The target is the cyanophage baseplate Pam3 plug gp18 domain-containing protein from Leptospira.

Target sequence: MKEFKYLPIDQNIFPIRYTFMIEETEYEFEFSHNIEGDFITVLIRDQDGKDLFASKLLYGVPLNHMIVDGFNSSILLTPFDLDDLYKDEFENIPVNLETFGSRVRLYLGEKQ

Starting binder sequence: GEVLIIAEAIDADGNPVLLFFRYTREQLEALRREYFPGEPERQLRPKLARLLAREYEEEQAERR

Computed backbone of the complex, before any changes:
Amino acid sequence: MKEFKYLPIDQNIFPIRYTFMIEETEYEFEFSHNIEGDFITVLIRDQDGKDLFASKLLYGVPLNHMIVDGFNSSILLTPFDLDDLYKDEFENIPVNLETFGSRVRLYLGEKQ
Amino acid sequence: GEVLIIAEAIDADGNPVLLFFRYTREQLEALRREYFPGEPERQLRPKLARLLAREYEEEQAERR
């Protein structure tokens, strides 16, 4: 019933580029898959195409938990499986080719 | 490091929102002792998330 905001990533052929609006600012997100380690990385650029930062996607770790010039937002983006909010126990879910974009989504939430 | 607590809440406009709280392990232990003494660590996260969501929603109601 509740619909929480997440970045709609619906492709699994990497690399993938998306344009997302976050708090009235437009960014380009480029996702890549590391085949050897089976993990996902993201490179974030501003609207002029300038690289802002890159990060490996880690379950439960906000991409933007640190202040980065050009990407300071009161909205945090976190790879997470929403079903974990209904469980008594934590699951350590890998963020990889099979889970990203399906079970694990990049959720937007307010930094508290 | 820090631990992320994620809570489901409703904002002042009635929209569902996720709240992200960052705590150190020491801060979490202090919260456990204060609010949920005797609770196992594995159950702390969901209980704390519900508490934090309730507090957020009370503050949102005051901002109307």

All structures and binding effects described here come from computation, not from measurement.

## Variant 1

Problem: Which better describes the binder's Phe21→Ser variant: stronger or weaker than the reference (the best design so far, initially the starting binder)?

Solution: Neither; it is predicted to bind about equally. On the binder's second strand, Phe21 rests against target Gln112, which the small serine scarcely reaches. Binder Arg22 gains packing against target His65, possibly offsetting that loss. Phe21 stays.

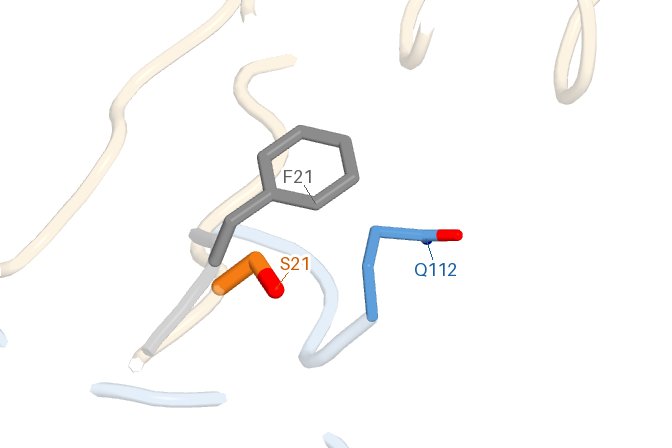
Phe21→Ser beside target Gln112, with the old side chain gray, the new one orange and target residues blue. Dashes in these pictures mark polar contacts in a single prediction; the discussion ignores those that don't recur across predictions.

## Variant 2

Problem: Should I expect Phe21→Tyr to leave binding intact, or change it?

Solution: Expect a change for the better. Tyrosine keeps the ring against target Gln112 and adds a hydroxyl, while elsewhere binder Asn15 gains a hydrogen bond to target Lys2. The local contact alone does not explain the improvement. This variant becomes the reference.

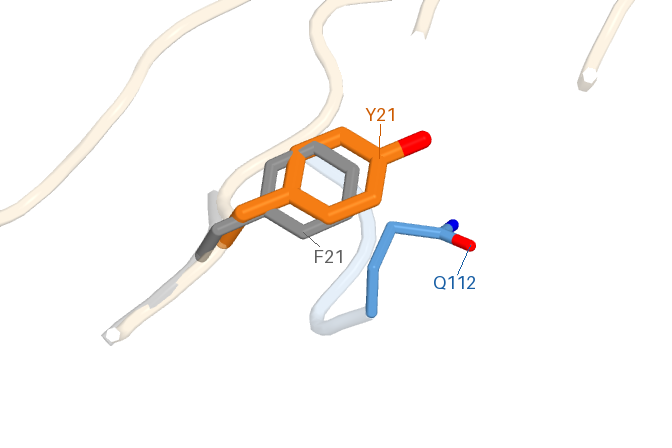
Phe21→Tyr beside target Gln112.

## Variant 3

Problem: In what direction, if any, would Leu18→Arg move binding?

Solution: Sharply downward, by prediction. Leu18, on the second strand, lies against target Phe4 and Tyr107 and shares a backbone hydrogen bond with target Glu110. The arginine variant cannot be placed reliably on the target, probably because a charged group suits this aromatic patch poorly. Leu18 stays.

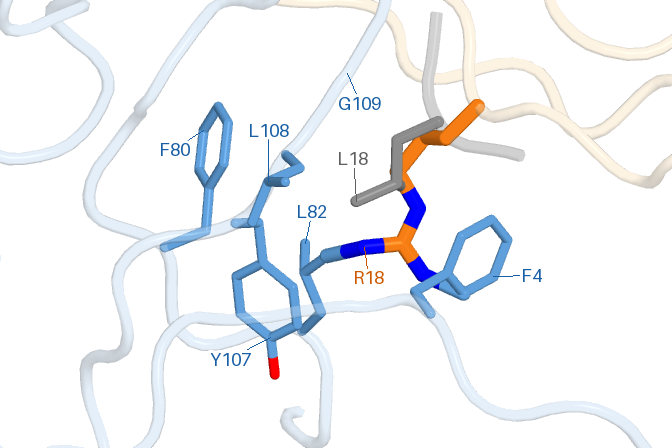
Leu18→Arg among target Phe4, Phe80, Leu82 and Tyr107.

## Variant 4

Problem: Is the Ala7→Leu variant a stronger binder than the reference, or a weaker one?

Solution: A far weaker one, as modelled. Ala7, on the first strand, only grazes target Tyr86, yet leucine leaves no dependable bound structure. So light a contact explains little, though the larger side chain may crowd the binder's own fold. Alanine is kept.

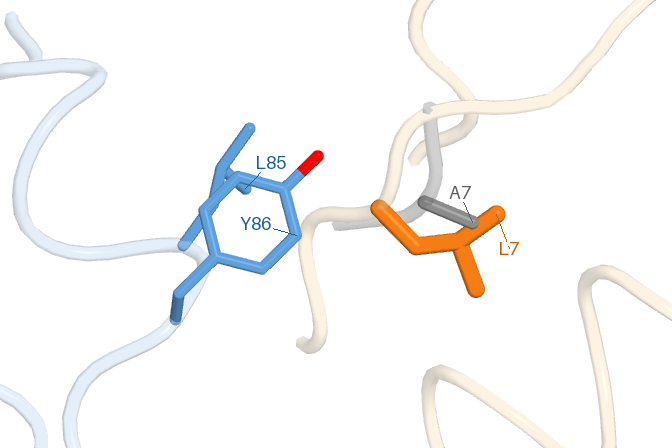
Ala7→Leu near target Leu85 and Tyr86.

## Variant 5

Problem: Would Arg50→Leu preserve binding, or change it?

Solution: It changes predicted binding greatly for the worse. Arg50, in the binder's second helix, has no consistent target contact, but with leucine the binder's placement becomes uncertain. The contacts do not explain why, and the reference is unchanged.

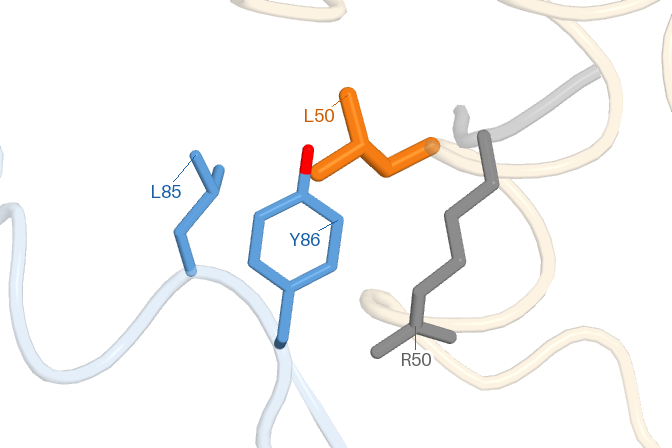
Arg50→Leu, overlaid on the reference pose, near target Leu85 and Tyr86.

## Variant 6

Problem: Which way, if at all, would Phe20→Gln shift binding?

Solution: Far downward, in the prediction. Phe20, on the second strand, nestles among target Leu76, Thr78, Phe80, Leu108 and Gly109, while its backbone hydrogen-bonds to those of target Glu110 and Gln112. Glutamine yields no convincing complex, suggesting that a polar amide cannot replace the ring in this largely nonpolar site. Phe20 stays.

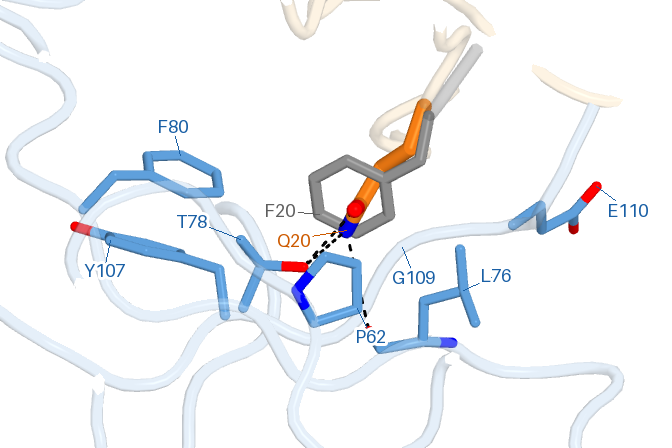
Phe20→Gln among target Leu76, Thr78, Phe80 and Gly109.

## Variant 7

Problem: Which better describes the Val17→Ile variant: stronger than the reference, or weaker?

Solution: It is predicted to be weaker. Both side chains lean on target Glu110 from the second strand, but the hydrogen bond between binder Asn15 and target Lys2 disappears. Isoleucine's extra carbon may nudge this end of the strand out of position. Valine is kept.

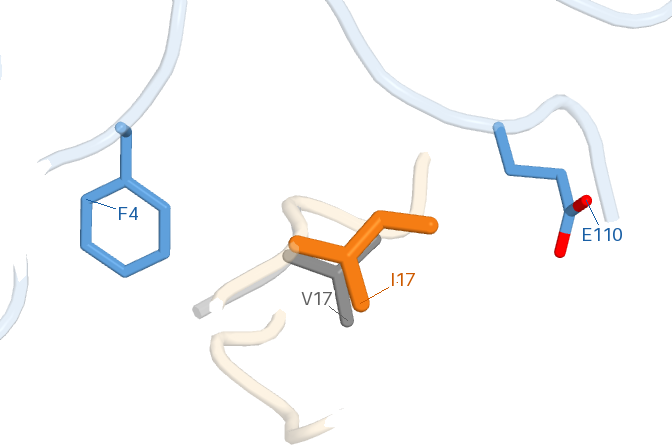
Val17→Ile beside target Phe4 and Glu110.

## Variant 8

Problem: Should I expect Phe20→Glu to leave binding intact, or alter it?

Solution: Expect a large change for the worse. The ring that meets target Leu76, Thr78 and Phe80 is gone, and no reliable binding mode emerges. Burying a carboxylate here would probably strip away its water with little compensation. The reference stands.

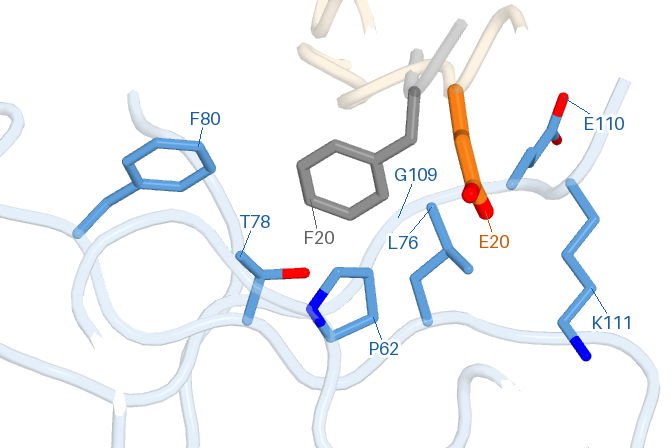
Phe20→Glu among target Pro62, Leu76, Thr78 and Phe80.

## Variant 9

Problem: In what direction, if any, would Arg22→Phe move binding?

Solution: Upward, as computed. In the reference, Arg22 on the second strand has no lasting target contact, whereas phenylalanine settles against target Pro62, His65, Leu76 and Lys111. The ring plausibly suits their rings and hydrocarbon surfaces enough to outweigh binder Phe20 losing touch with target Phe80 and Leu108. The new reference carries Tyr21 and Phe22.

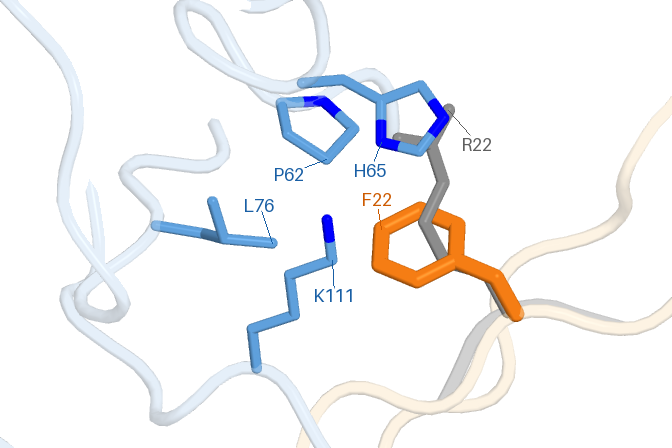
Arg22→Phe among target Pro62, His65, Leu76 and Lys111.

## Variant 10

Problem: Does Tyr21→Ser make a stronger binder than the reference, or a weaker one?

Solution: A weaker one, by prediction. Serine only brushes target Gln112, where tyrosine lies snugly. Binder Glu8 also loses a hydrogen bond to target Tyr86, although binder Phe20 regains target Phe80. Since serine roughly matches phenylalanine in Variant 1, tyrosine's advantage may involve its hydroxyl more than its ring alone. Tyr21 stays.

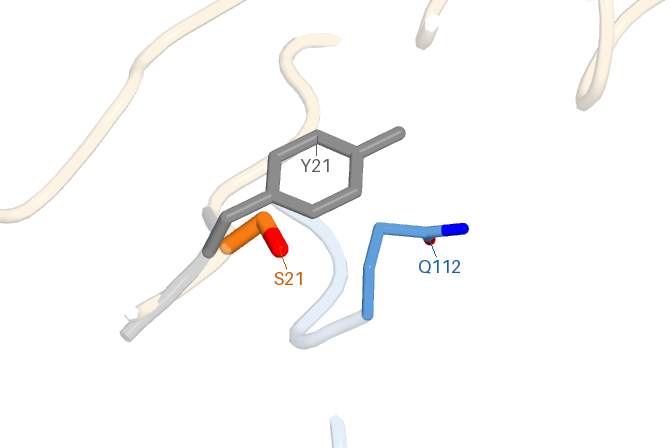
Tyr21→Ser beside target Gln112.

## Variant 11

Problem: Would Pro16→Asp/Leu18→Pro/Gln43→Met leave binding intact, or change it?

Solution: Predicted binding becomes much worse. In the reference, Pro16 covers target Lys2, Glu3 and Phe4, Leu18 pairs its backbone with target Glu110, and the helical Gln43 just reaches target Asp88. The variant has no trustworthy placement and is dropped. Pro18 is a plausible culprit, since proline lacks the amide hydrogen used in strand pairing, but the three effects cannot be separated.

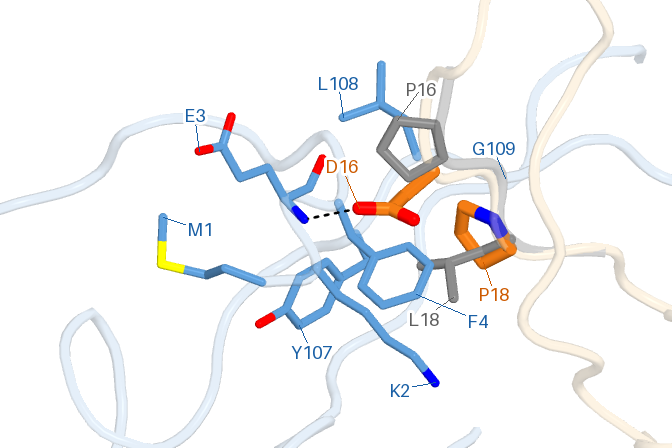
Pro16→Asp/Leu18→Pro near target Lys2, Glu3, Phe4 and Tyr107.

## Variant 12

Problem: Which way, if at all, would Ile6→Val/Phe20→Leu/Tyr21→Ile move binding?

Solution: Downward, as modelled. On the first strand, Val6 retains contact with target Phe80 and Leu85, and its backbone gains a hydrogen bond to target Tyr86. Leu20 keeps the strand pairing but loses target Thr78, and Ile21 still meets target Gln112. Binder Glu8 loses its packing with target Leu85 and its hydrogen bond to target Tyr86. Three smaller side chains may fill the interface less well, though none can be singled out. The reference stands.

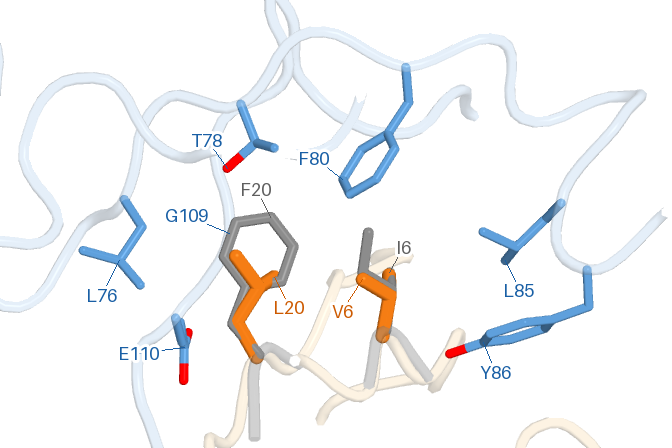
Ile6→Val/Phe20→Leu among target Leu76, Thr78, Phe80, Leu85 and Tyr86.

## Variant 13

Problem: Which better describes Glu8→Val/Phe22→Arg/Arg45→Ile: a stronger binder than the reference, or a weaker one?

Solution: A much weaker one is predicted. Val8, on the first strand, still touches target Phe4 and Leu85 but gives up the packing and hydrogen bond with target Tyr86. Arg22 trades the ring's broad contact for a hydrogen bond to the backbone of target His65. In the second helix, Ile45 loses arginine's contact with target Phe90, and binder Ile6 also parts from target Leu85. These losses probably add up, and none of the substitutions is kept.

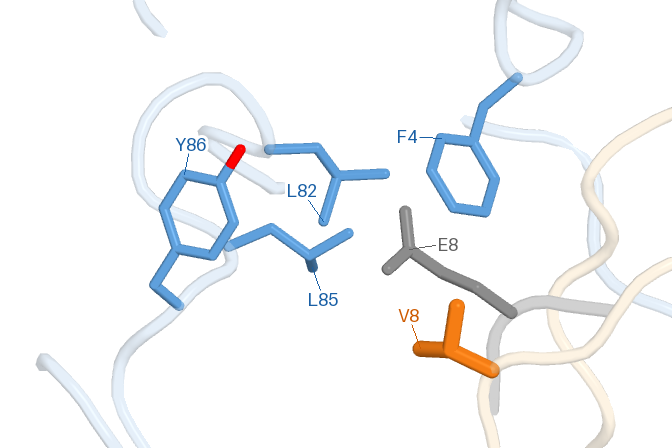
Glu8→Val among target Phe4, Leu82, Leu85 and Tyr86.

## Variant 14

Problem: Should I expect Phe22→Leu/Leu44→Ala/Glu62→Arg to leave binding intact, or change it?

Solution: Expect a change for the better. Leu22 only skims target Pro62, His65 and Leu76, and binder positions 44 and 62, in the second helix, have no persistent target contact before or after. Elsewhere, binder Phe20 regains target Phe80, and the backbone of binder Ile6 hydrogen-bonds to target Tyr86. Binder Glu8 leaves that tyrosine for target Leu82. The strands may seat better overall, but no single substitution can take the credit. All three enter the reference.

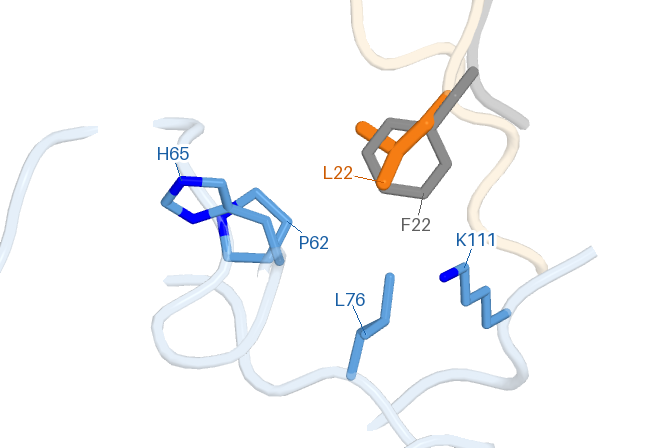
Phe22→Leu near target Pro62, His65, Leu76 and Lys111.

## Variant 15

Problem: In what direction, if any, would Leu18→Met move binding?

Solution: Downward, by prediction. Methionine keeps leucine's contacts with target Phe4, Tyr107 and Glu110 and extends to target Phe80 and Leu82, while binder Glu8 loses that same Leu82. Touching more residues need not mean fitting better: the flexible chain may be costlier to immobilize, or may displace its neighbor. Leucine is kept.

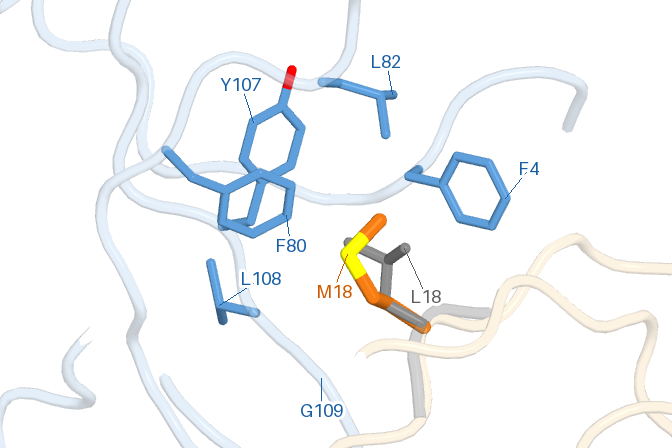
Leu18→Met among target Phe4, Phe80, Leu82 and Tyr107.

## Variant 16

Problem: Is the Phe20→Asp variant stronger than the reference, or weaker?

Solution: Far weaker, as computed. Without the ring against target Leu76, Phe80 and their neighbors, the binder finds no dependable position. Aspartate is short and charged, so this result, like those for glutamine and glutamate, suggests a need for nonpolar bulk. Phe20 stays.

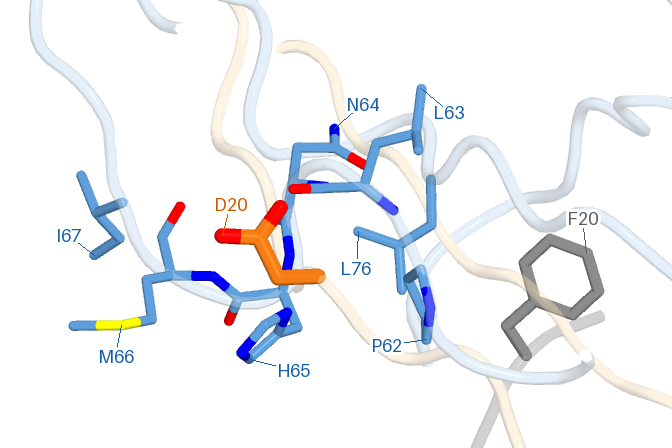
Phe20→Asp, overlaid on the reference pose, near target Pro62, His65 and Leu76.

## Variant 17

Problem: Would Val17→Pro preserve binding, or change it?

Solution: It changes modelled binding greatly for the worse. Val17 rests on target Glu110, whose backbone pairs with the adjacent binder Leu18. The variant gives no credible complex, probably because proline's ring restricts the backbone and distorts the strand. Val17 stays.

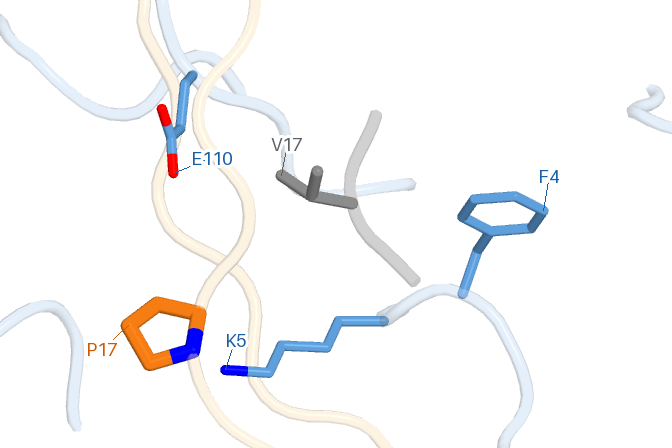
Val17→Pro, overlaid on the reference pose, near target Phe4, Lys5 and Glu110.

## Variant 18

Problem: Which way, if at all, would Leu18→Ala/Leu19→Ser/Leu22→Glu shift binding?

Solution: Steeply downward, in the prediction. Leu18 packs with target Phe4 and Tyr107, Leu19 with target Gln112, and Leu22 lightly with the patch around target Pro62. The variant cannot be positioned with confidence. Removing so much nonpolar surface from one strand is a likely cause, though each substitution's share is unknown. The reference stands.

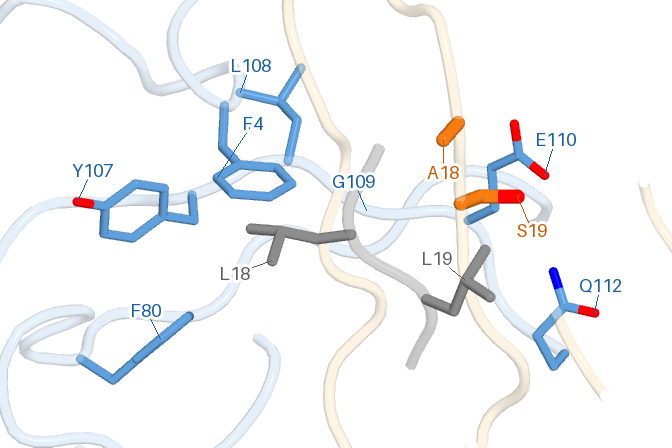
Leu18→Ala/Leu19→Ser, overlaid on the reference pose, near target Phe4, Tyr107, Glu110 and Gln112.

## What the predictions favor

The best design is Variant 14, which is predicted to bind far better than the start and differs from it by Phe21→Tyr/Arg22→Leu/Leu44→Ala/Glu62→Arg.

Final binder sequence: GEVLIIAEAIDADGNPVLLFYLYTREQLEALRREYFPGEPERQARPKLARLLAREYEEEQARRR

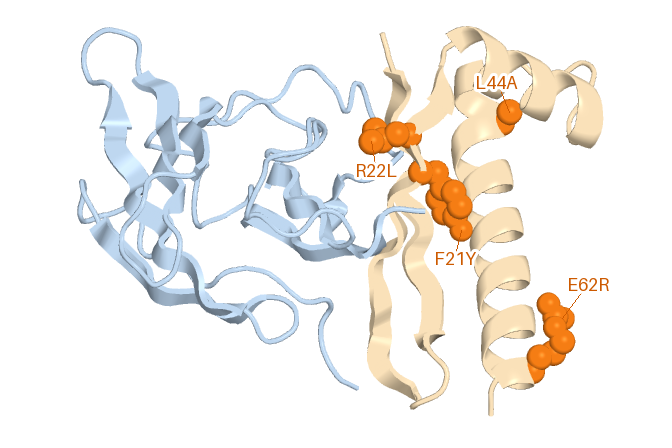
The final complex, with the target pale blue, the binder pale orange and side chains that differ from the start as orange spheres.

The predictions favor a binder strand that pairs its backbone with target Glu110 and Gln112 and presents two nonpolar anchors. These are Leu18, against target Phe4 and Tyr107, and Phe20, among target Leu76, Thr78 and Phe80. Along that strand, valine is preferred at 17, tyrosine at 21 and a nonpolar residue at 22, although leucine there is tested only alongside other substitutions.

Around this core, binder Pro16 and Asn15 meet the target's amino-terminal end, the nonpolar binder Ile6 covers target Phe80 and Leu85, and binder Glu8 lies against target Phe4 and Leu82. Binder Arg45, Pro46 and Ala49 gather around target Tyr86.

The predictions disfavor polar or charged side chains at binder position 20, arginine at 18, and proline where the strand pairs with the target. Even the conservative Val17→Ile and Leu18→Met cost predicted affinity. Leucine is also best avoided in place of binder Ala7 or Arg50, despite how little either touches the target.